# Editing a minibinder against a heme-binding protein

The target is a heme-binding protein from Pseudomonadota, or possibly one domain of it: MFVTTVQDVIARARDLATEQGFSVCISVVDASGLQAGFLRMDDALPGAIEIAIKKARTAALFRTDSIEIGAGAQPGGPIYSLEFTNGGMISFGGGVVLRDTQGKVIGALGISGATVEADQVIAVGAARP

The starting design is an 87-residue minibinder: SNEEAERKRRKNARYYRELLRDADEAVERLRKKLEYAKKMGSKEAVEYVKKSVRDYKRVLAAIIRFDFGDDGELEKKLKEFEELINQ

Predicted structure:
């Protein structure tokens, strides 16, 4: 059931962040980008809330990790304006697609509140099936 | 069963390869950022990049402990991150 996946992904992300002393916001959306789960760790910056939500939504809407979108969306890049679409998109690390055992995109995870690099690897570590 | 065990190993192998790919890309991305920060002469930028390297390395080390135990390829990545910090 997808709700069980949401709970497991959030728990894994929280545990990785807690062990390393990070406080993050964790957002999970379904394959259509609809909010399915959210957790703000106690000390996570309030500004990380919207960023985590948008990272997850970005990855879902484009079926592509947000870090991969960033290659073209940098200042001067051919899709820089992408970030102004869909109510605001995030084109840097920390948003990853969630896949079933067949590799089909079933949703996405967004992590924000640490460095962008930590957000990214927490997301990769939590996003397993 | 042997089929179920083999299916679990294939599943873990995909996760392992994805994690190794992410780590490879991160080492290269961070090396370039560090080189650029040094070229521009910004000590603040250099320290921010090094903080990013340390943060990635710490989380990767935790994933290895949780999910893989001793693994030569991922452990080599930790050493590559450490070398970036020491530049």
């Amino acid at each position: 059931m997808f709700v069980t996946t949401v709970q497991d992904v959030i728990a894994r992300a929280r545990d990785l962040a807690t062990e390393q002393g990070f406080s993050v916001c964790i957002s999970v959306v379904d394959a259509s980008g609809l909010q399915a789960g959210f957790l703000r760790m106690d000390d996570a910056l309030p500004g990380a809330i919207e960023i985590a939500i948008k990272k997850a939504r970005t990855a879902a809407l484009f079926r592509t990790d947000s870090i991969e979108i960033g290659a073209g969306a940098q200042p001067g890049g051919p899709i820089y304006s992408l970030e102004f679409t869909n109510g605001g998109m995030i084109s840097f690390g920390g948003g990853v697609v969630l896949r079933d055992t067949q590799g089909k995109v079933i949703g996405a995870l967004g992590i924000s509140g640490a460095t962008v690099e930590a957000d990214q690897v927490i997301a990769v570590g939590a996003a397993r099936p | 069963s042997n089929e179920e065990a083999e299916r679990k190993r294939r599943k873990n192998a995909r996760y392992y390869r994805e994690l190794l790919r992410d780590a490879d890309e991160a080492v290269e991305r961070l090396r370039k950022k560090l080189e650029y920060a040094k070229k521009m002469g910004s000590k603040e930028a250099v320290e921010y990049v090094k903080k990013s390297v340390r943060d990635y390395k710490r989380v990767l080390a935790a994933i290895i402990r949780f999910d893989f135990g001793d693994d030569g390829e991922l452990e080599k990545k930790l050493k590559e991150f450490e070398e970036l910090i020491n530049q």

Nothing here is measured in a lab: the structures and the verdict on each edit are computed predictions.

The target site has a hydrophobic center (L16, F22, V121, I122, V124) bordered by polar residues (E19, Q20, T115, E117, Q120, R128). The binder's first helix lays Y15 against target G125 and R128, and pairs R29 with target E117. Its second helix covers the center with Y56, V59 and I63, while R58 and R65 reach target Q20 and E19. Each mutant is made from, and compared with, the best design so far, called the incumbent.

Mutant 1. Y15D/R29Y edits the first helix, where Y15 rests on target G125 and R128 and hydrogen-bonds to that glycine's backbone, and R29 forms a salt bridge with target E117. Predicted affinity is far lower. The binder can no longer be placed reliably, and losing either the ring or the charge pair could be responsible.

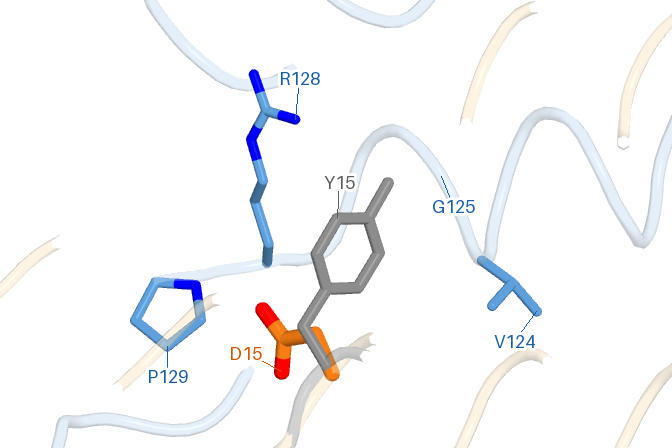
Y15D overlaid on the incumbent's pose near target G125 and R128, with the old side chain gray, the new one orange and target residues blue. Dashes in these pictures mark polar contacts in a single prediction; the text follows the consensus of the predictions, so the two can differ.

Mutant 2. Y15H/L19N replaces the same tyrosine and a first-helix leucine that grazes target V121 and V124. It ranks far worse, with no dependable binding mode. Histidine has less reach than tyrosine and asparagine is a polar partner for valines, so either may hurt.

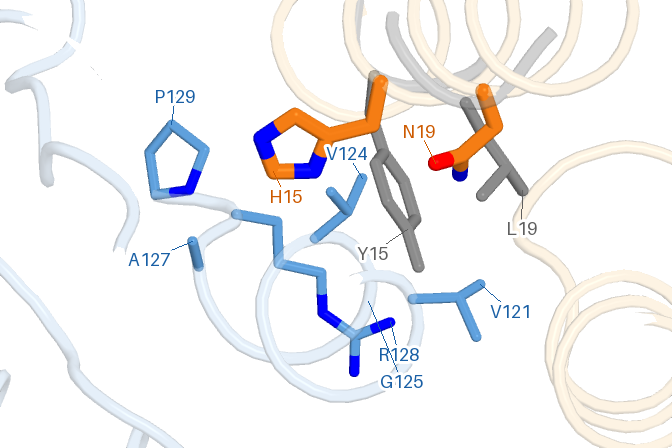
Y15H/L19N overlaid on the incumbent's pose near target V121, V124, G125 and R128.

Mutant 3. R58N shortens a second-helix arginine that lies against target Q20 and hydrogen-bonds to its backbone. Predicted affinity drops steeply. The binder adopts a different pose in which N58 has no lasting partner, suggesting that asparagine cannot span the original gap.

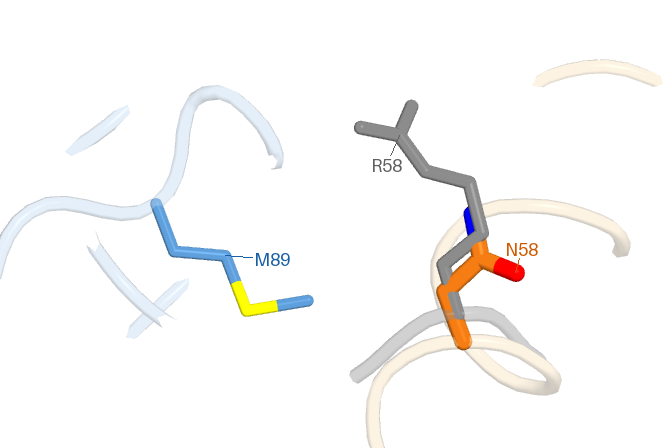
R58N near target M89, with the incumbent overlaid on the mutant's pose.

Mutant 4. R65Y puts a ring in place of the second-helix arginine paired with target E19. The mutant ranks far worse, and its placement is uncertain. Tyrosine cannot form the salt bridge, though its bulk may matter as much as the missing charge.

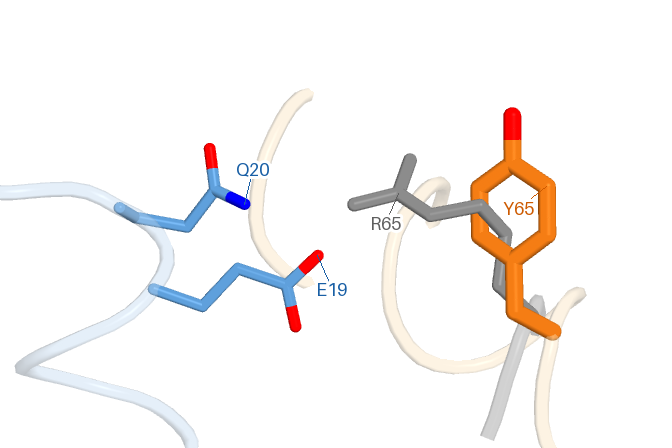
R65Y overlaid on the incumbent's pose near target E19 and Q20.

Mutant 5. Y15M/R65Q edits both the ring on target G125 and R128 and the partner of target E19. Predicted affinity is much lower, and no convincing complex emerges. Methionine lacks the ring and hydroxyl and glutamine lacks the charge, but their effects cannot be separated.

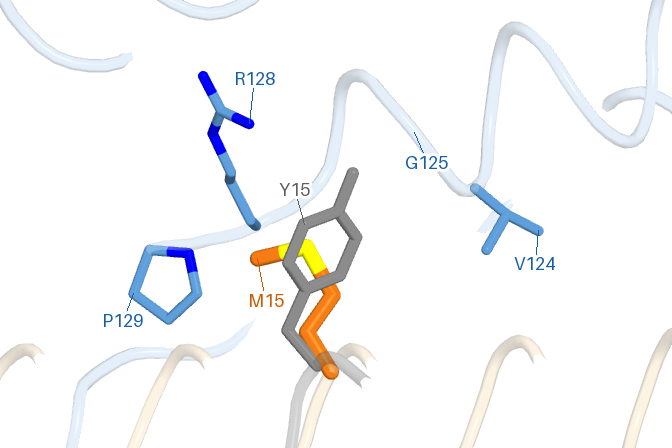
Y15M overlaid on the incumbent's pose near target G125 and R128.

Mutant 6. L30N/R58L changes a first-helix leucine touching target E117 and the arginine at target Q20. It ranks far below the incumbent, without a trustworthy pose. Leucine cannot supply arginine's hydrogen bond, and asparagine may weaken packing or the helix itself.

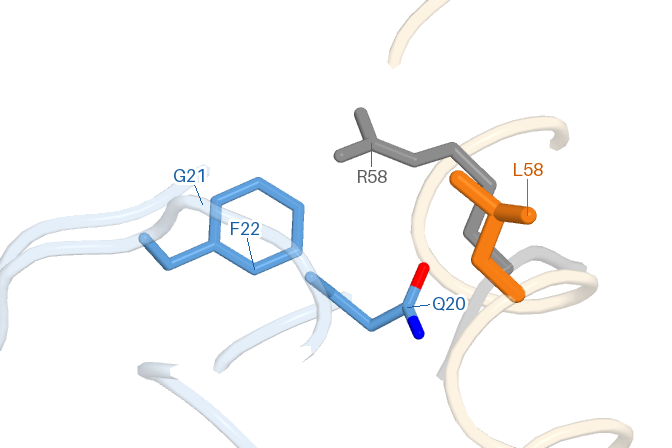
R58L overlaid on the incumbent's pose near target Q20 and F22.

Mutant 7. R14Q neutralizes a first-helix arginine that only brushes target R99 and G103. Predicted affinity is far lower. Q14 makes no persistent contact, and so small a change in contacts does not explain the loss.

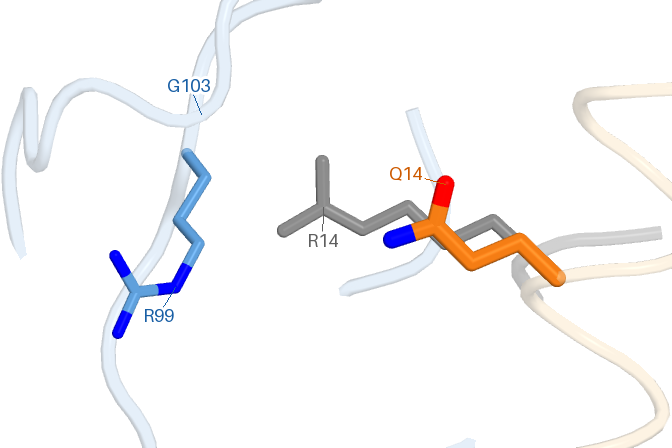
R14Q near target R99 and G103.

Mutant 8. R29K exchanges the arginine paired with target E117 for another positive residue. The ranking is far worse, and the binder's position becomes uncertain. Charge alone seems insufficient here: arginine's longer reach and forked tip, which can engage both carboxylate oxygens, may be needed.

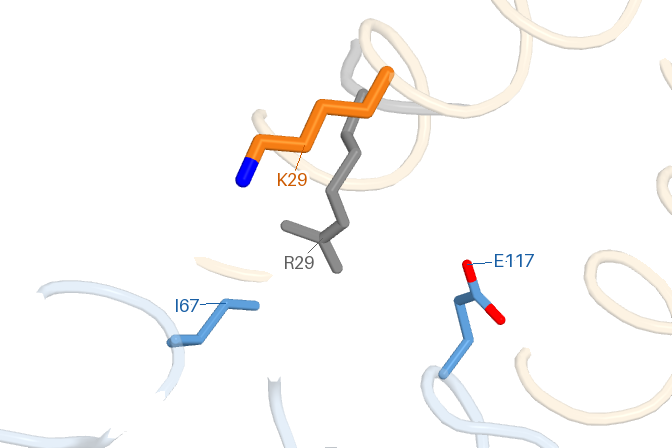
R29K near target I67 and E117.

Mutant 9. F66R replaces a second-helix ring resting on target L16 and E19. Predicted affinity is higher, and this mutant becomes the incumbent. R66 still touches target L16 and adds a hydrogen bond to the backbone of target G125, so a long chain with a polar tip may suit this edge. Binder R65 loses its salt bridge to target E19, which is evidently dispensable in this setting.

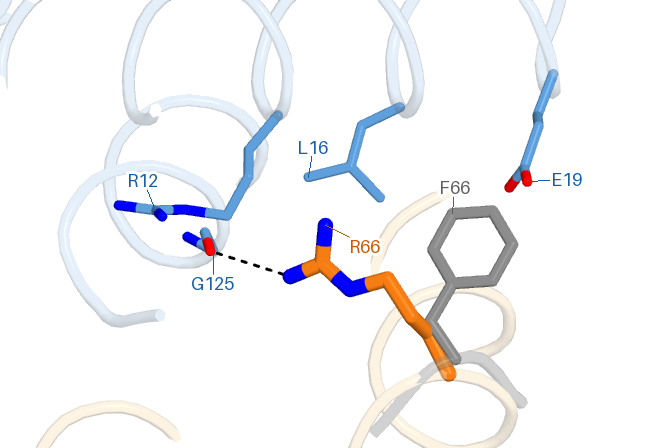
F66R near target R12, L16, E19 and G125.

Mutant 10. With F66R carried forward, V59I adds one carbon to a second-helix valine nestled among target Q20, F22, V121 and I122. It ranks far worse. I59 keeps those neighbors and reaches target A118, and binder R58 gains a hydrogen bond to target Q20. However, binder Y15 loses its packing against target G125, and binder D22 its hydrogen bond to target Q120. The extra bulk may lever the first helix out of position.

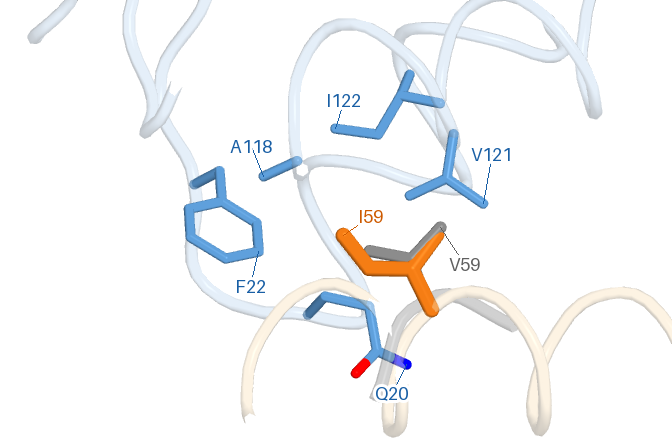
V59I among target Q20, F22, A118, V121 and I122.

Mutant 11. Y36E puts an acid at a first-helix position with no regular target partner. Predicted affinity is essentially unchanged, and the edit is not kept. Although binder K11 picks up a contact with target T101, E36 stays clear of the target, which probably explains the tolerance.

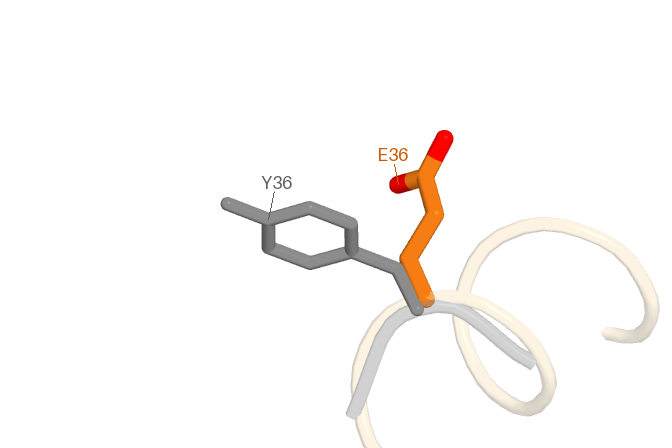
Y36E, with no target residue close enough to draw.

Mutant 12. R14E/Y15F reverses a charge that skims target D100, T101 and G103, and removes the hydroxyl from the tyrosine bonded to target G125. Predicted affinity is lower. F15 still lies on target G125 and R128 and binder Y48 now meets target T115, but E14 has no stable partner. The lost hydrogen bond may contribute, although R14Q suggests that losing the arginine could suffice.

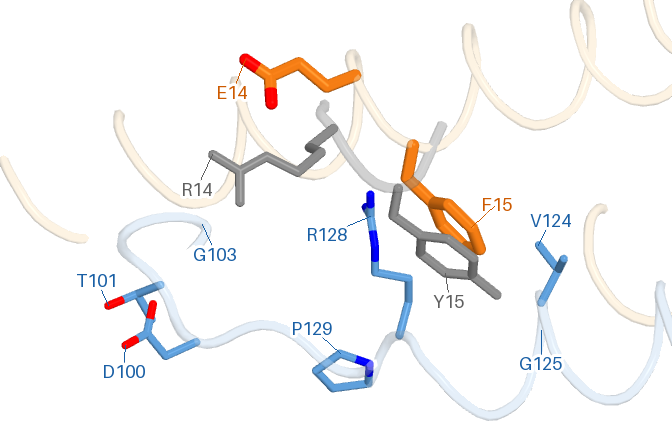
R14E/Y15F near target D100, T101, G103, G125 and R128.

Mutant 13. E18T/R66D replaces a first-helix glutamate paired with target R128 and the arginine touching target L16 and G125. It ranks about level with the incumbent, which stays. T18 only grazes target V124, and D66 sits near the like charge of target E19. Two gains may compensate: binder R14 hydrogen-bonds to the backbone of target T101, and binder R65 pairs with target E19 again.

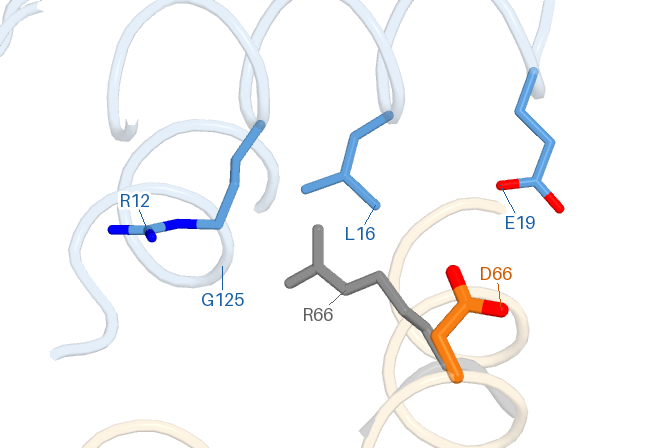
R66D near target R12, L16, E19 and G125.

Mutant 14. R29M/R66E removes two arginines, one paired with target E117 and one touching target L16 and G125. Predicted affinity falls sharply, and no reliable pose is found. R29M is the likelier cause, since even lysine fares badly there and position 66 accepts an acid alongside E18T, but neither edit is tested alone.

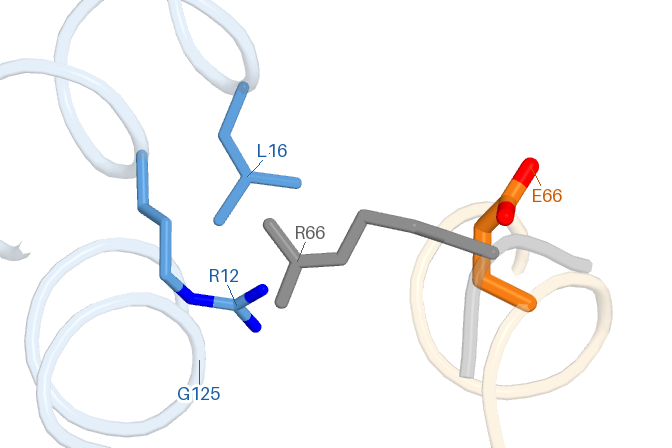
R66E near target R12, L16 and G125.

Mutant 15. R58L, now on its own, replaces an arginine that hydrogen-bonds to the backbone of target Q20 and leans on target F22. It ranks worse. L58 scarcely reaches target Q20. Binder Y15 trades packing on target G125 for P129, binder D22 leaves target Q120 for a salt bridge with target R128, and binder R21 comes near that same positive charge. Arginine at 58 probably helps keep the whole binder aligned.

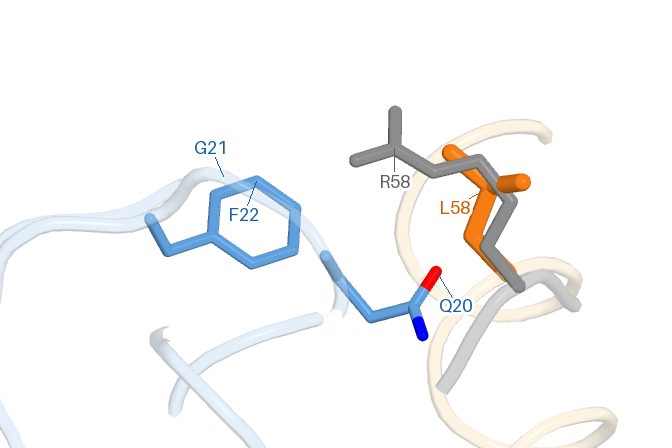
R58L near target Q20, G21 and F22.

Mutant 16. V49A/V53A trims two second-helix valines, neither in sustained contact with the target. Predicted affinity is higher, and both edits join F66R in the incumbent. The alanines also stay off the target, while binder R65 regains its salt bridge with target E19. Alanine favors helices more than valine does, so the pair may help the helix settle, but the contacts do not establish a cause.

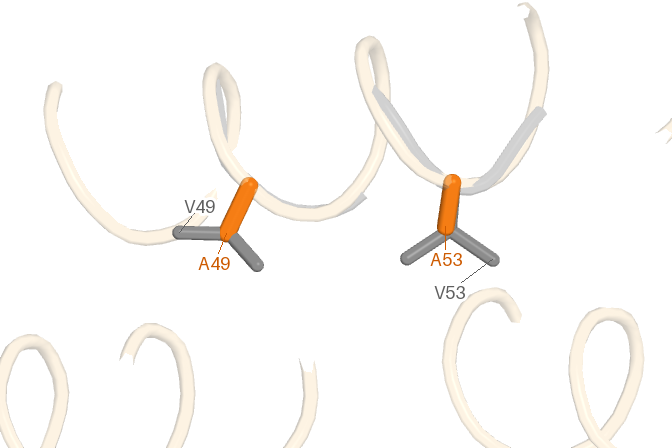
V49A/V53A, with no target residue close enough to draw.

Mutant 17. S52T/Y56K edits two second-helix residues lying against target E117, the tyrosine also covering target V121. The mutant ranks worse. Both new residues keep those contacts, and K56 adds a salt bridge and a backbone hydrogen bond to target E117. Binder R58 and I63 gain packing, but binder D22 and K51 lose theirs on target V124 and T115, respectively. The new polar bonds may not repay the lost ring, or threonine may strain the helix.

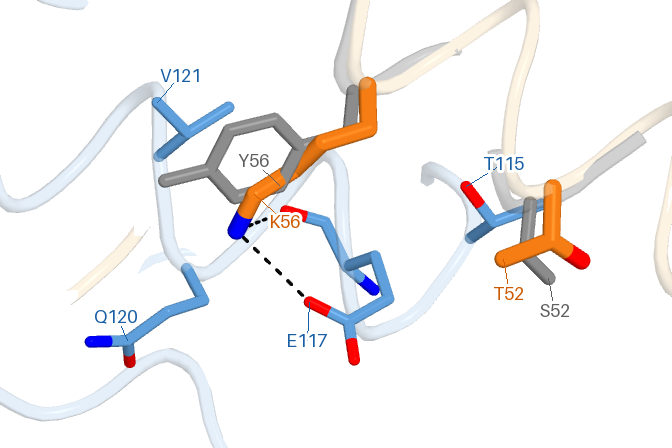
S52T/Y56K near target T115, E117, Q120 and V121.

Mutant 18. R58S/V59Q changes the arginine at target Q20 and the valine set among target Q20, F22, V121 and I122. Predicted affinity is far lower, with no credible pose. Serine is probably too short for the hydrogen bond, and glutamine too large and polar for the hydrophobic center, though their shares are unknown.

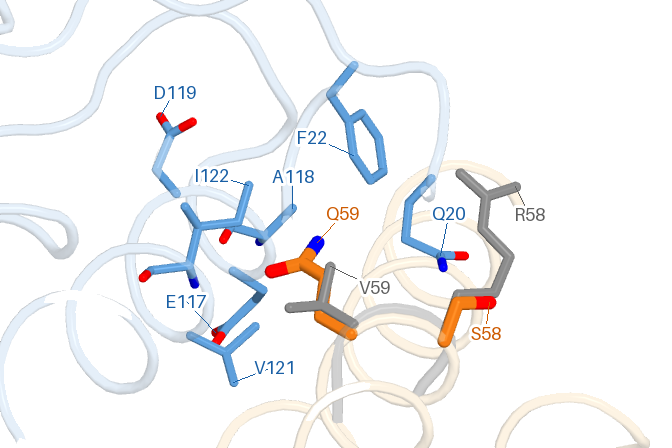
R58S/V59Q overlaid on the incumbent's pose near target Q20, F22, V121 and I122.

The best design overall is V49A/V53A/F66R, which ranks better than the start and has a confidently predicted interface: SNEEAERKRRKNARYYRELLRDADEAVERLRKKLEYAKKMGSKEAVEYAKKSARDYKRVLAAIIRRDFGDDGELEKKLKEFEELINQ

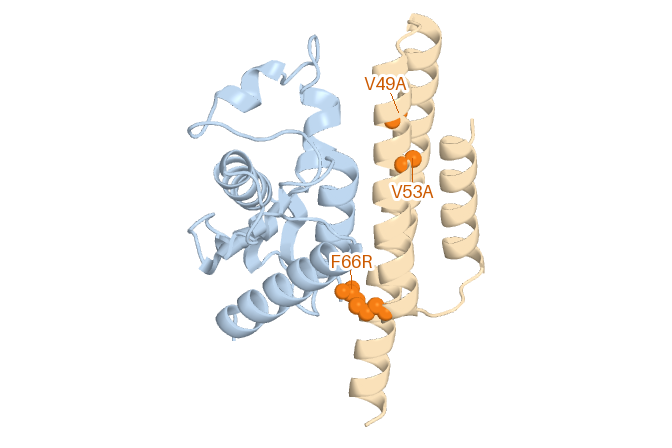
The final complex, with the target pale blue, the binder pale orange and the V49A/V53A/F66R side chains as orange spheres.

Against this target, the predictions favor a close hydrophobic fit held in place by long polar side chains. Binder Y56, V59 and I63 cover target L16, F22, V121 and I122, with valine preferred over the larger isoleucine at 59. Single edits support arginine at binder position 29 for target E117 and at 58 for the backbone of target Q20, and also at 14 and 65, where the reasons are less clear. Tyrosine at binder position 15, which ends up against target R128 and P129, looks worth keeping, though it is never edited alone. Binder D22 and D55 supply hydrogen bonds to target Q120 and T115, with no alternatives tested.

The predictions leave room for change at the edge and away from the interface, favoring arginine over phenylalanine at binder position 66 and alanines together at 49 and 53. They disfavor shortening the arginines at 14, 29 and 58, crowding the center, or adding a local contact at the cost of contacts elsewhere.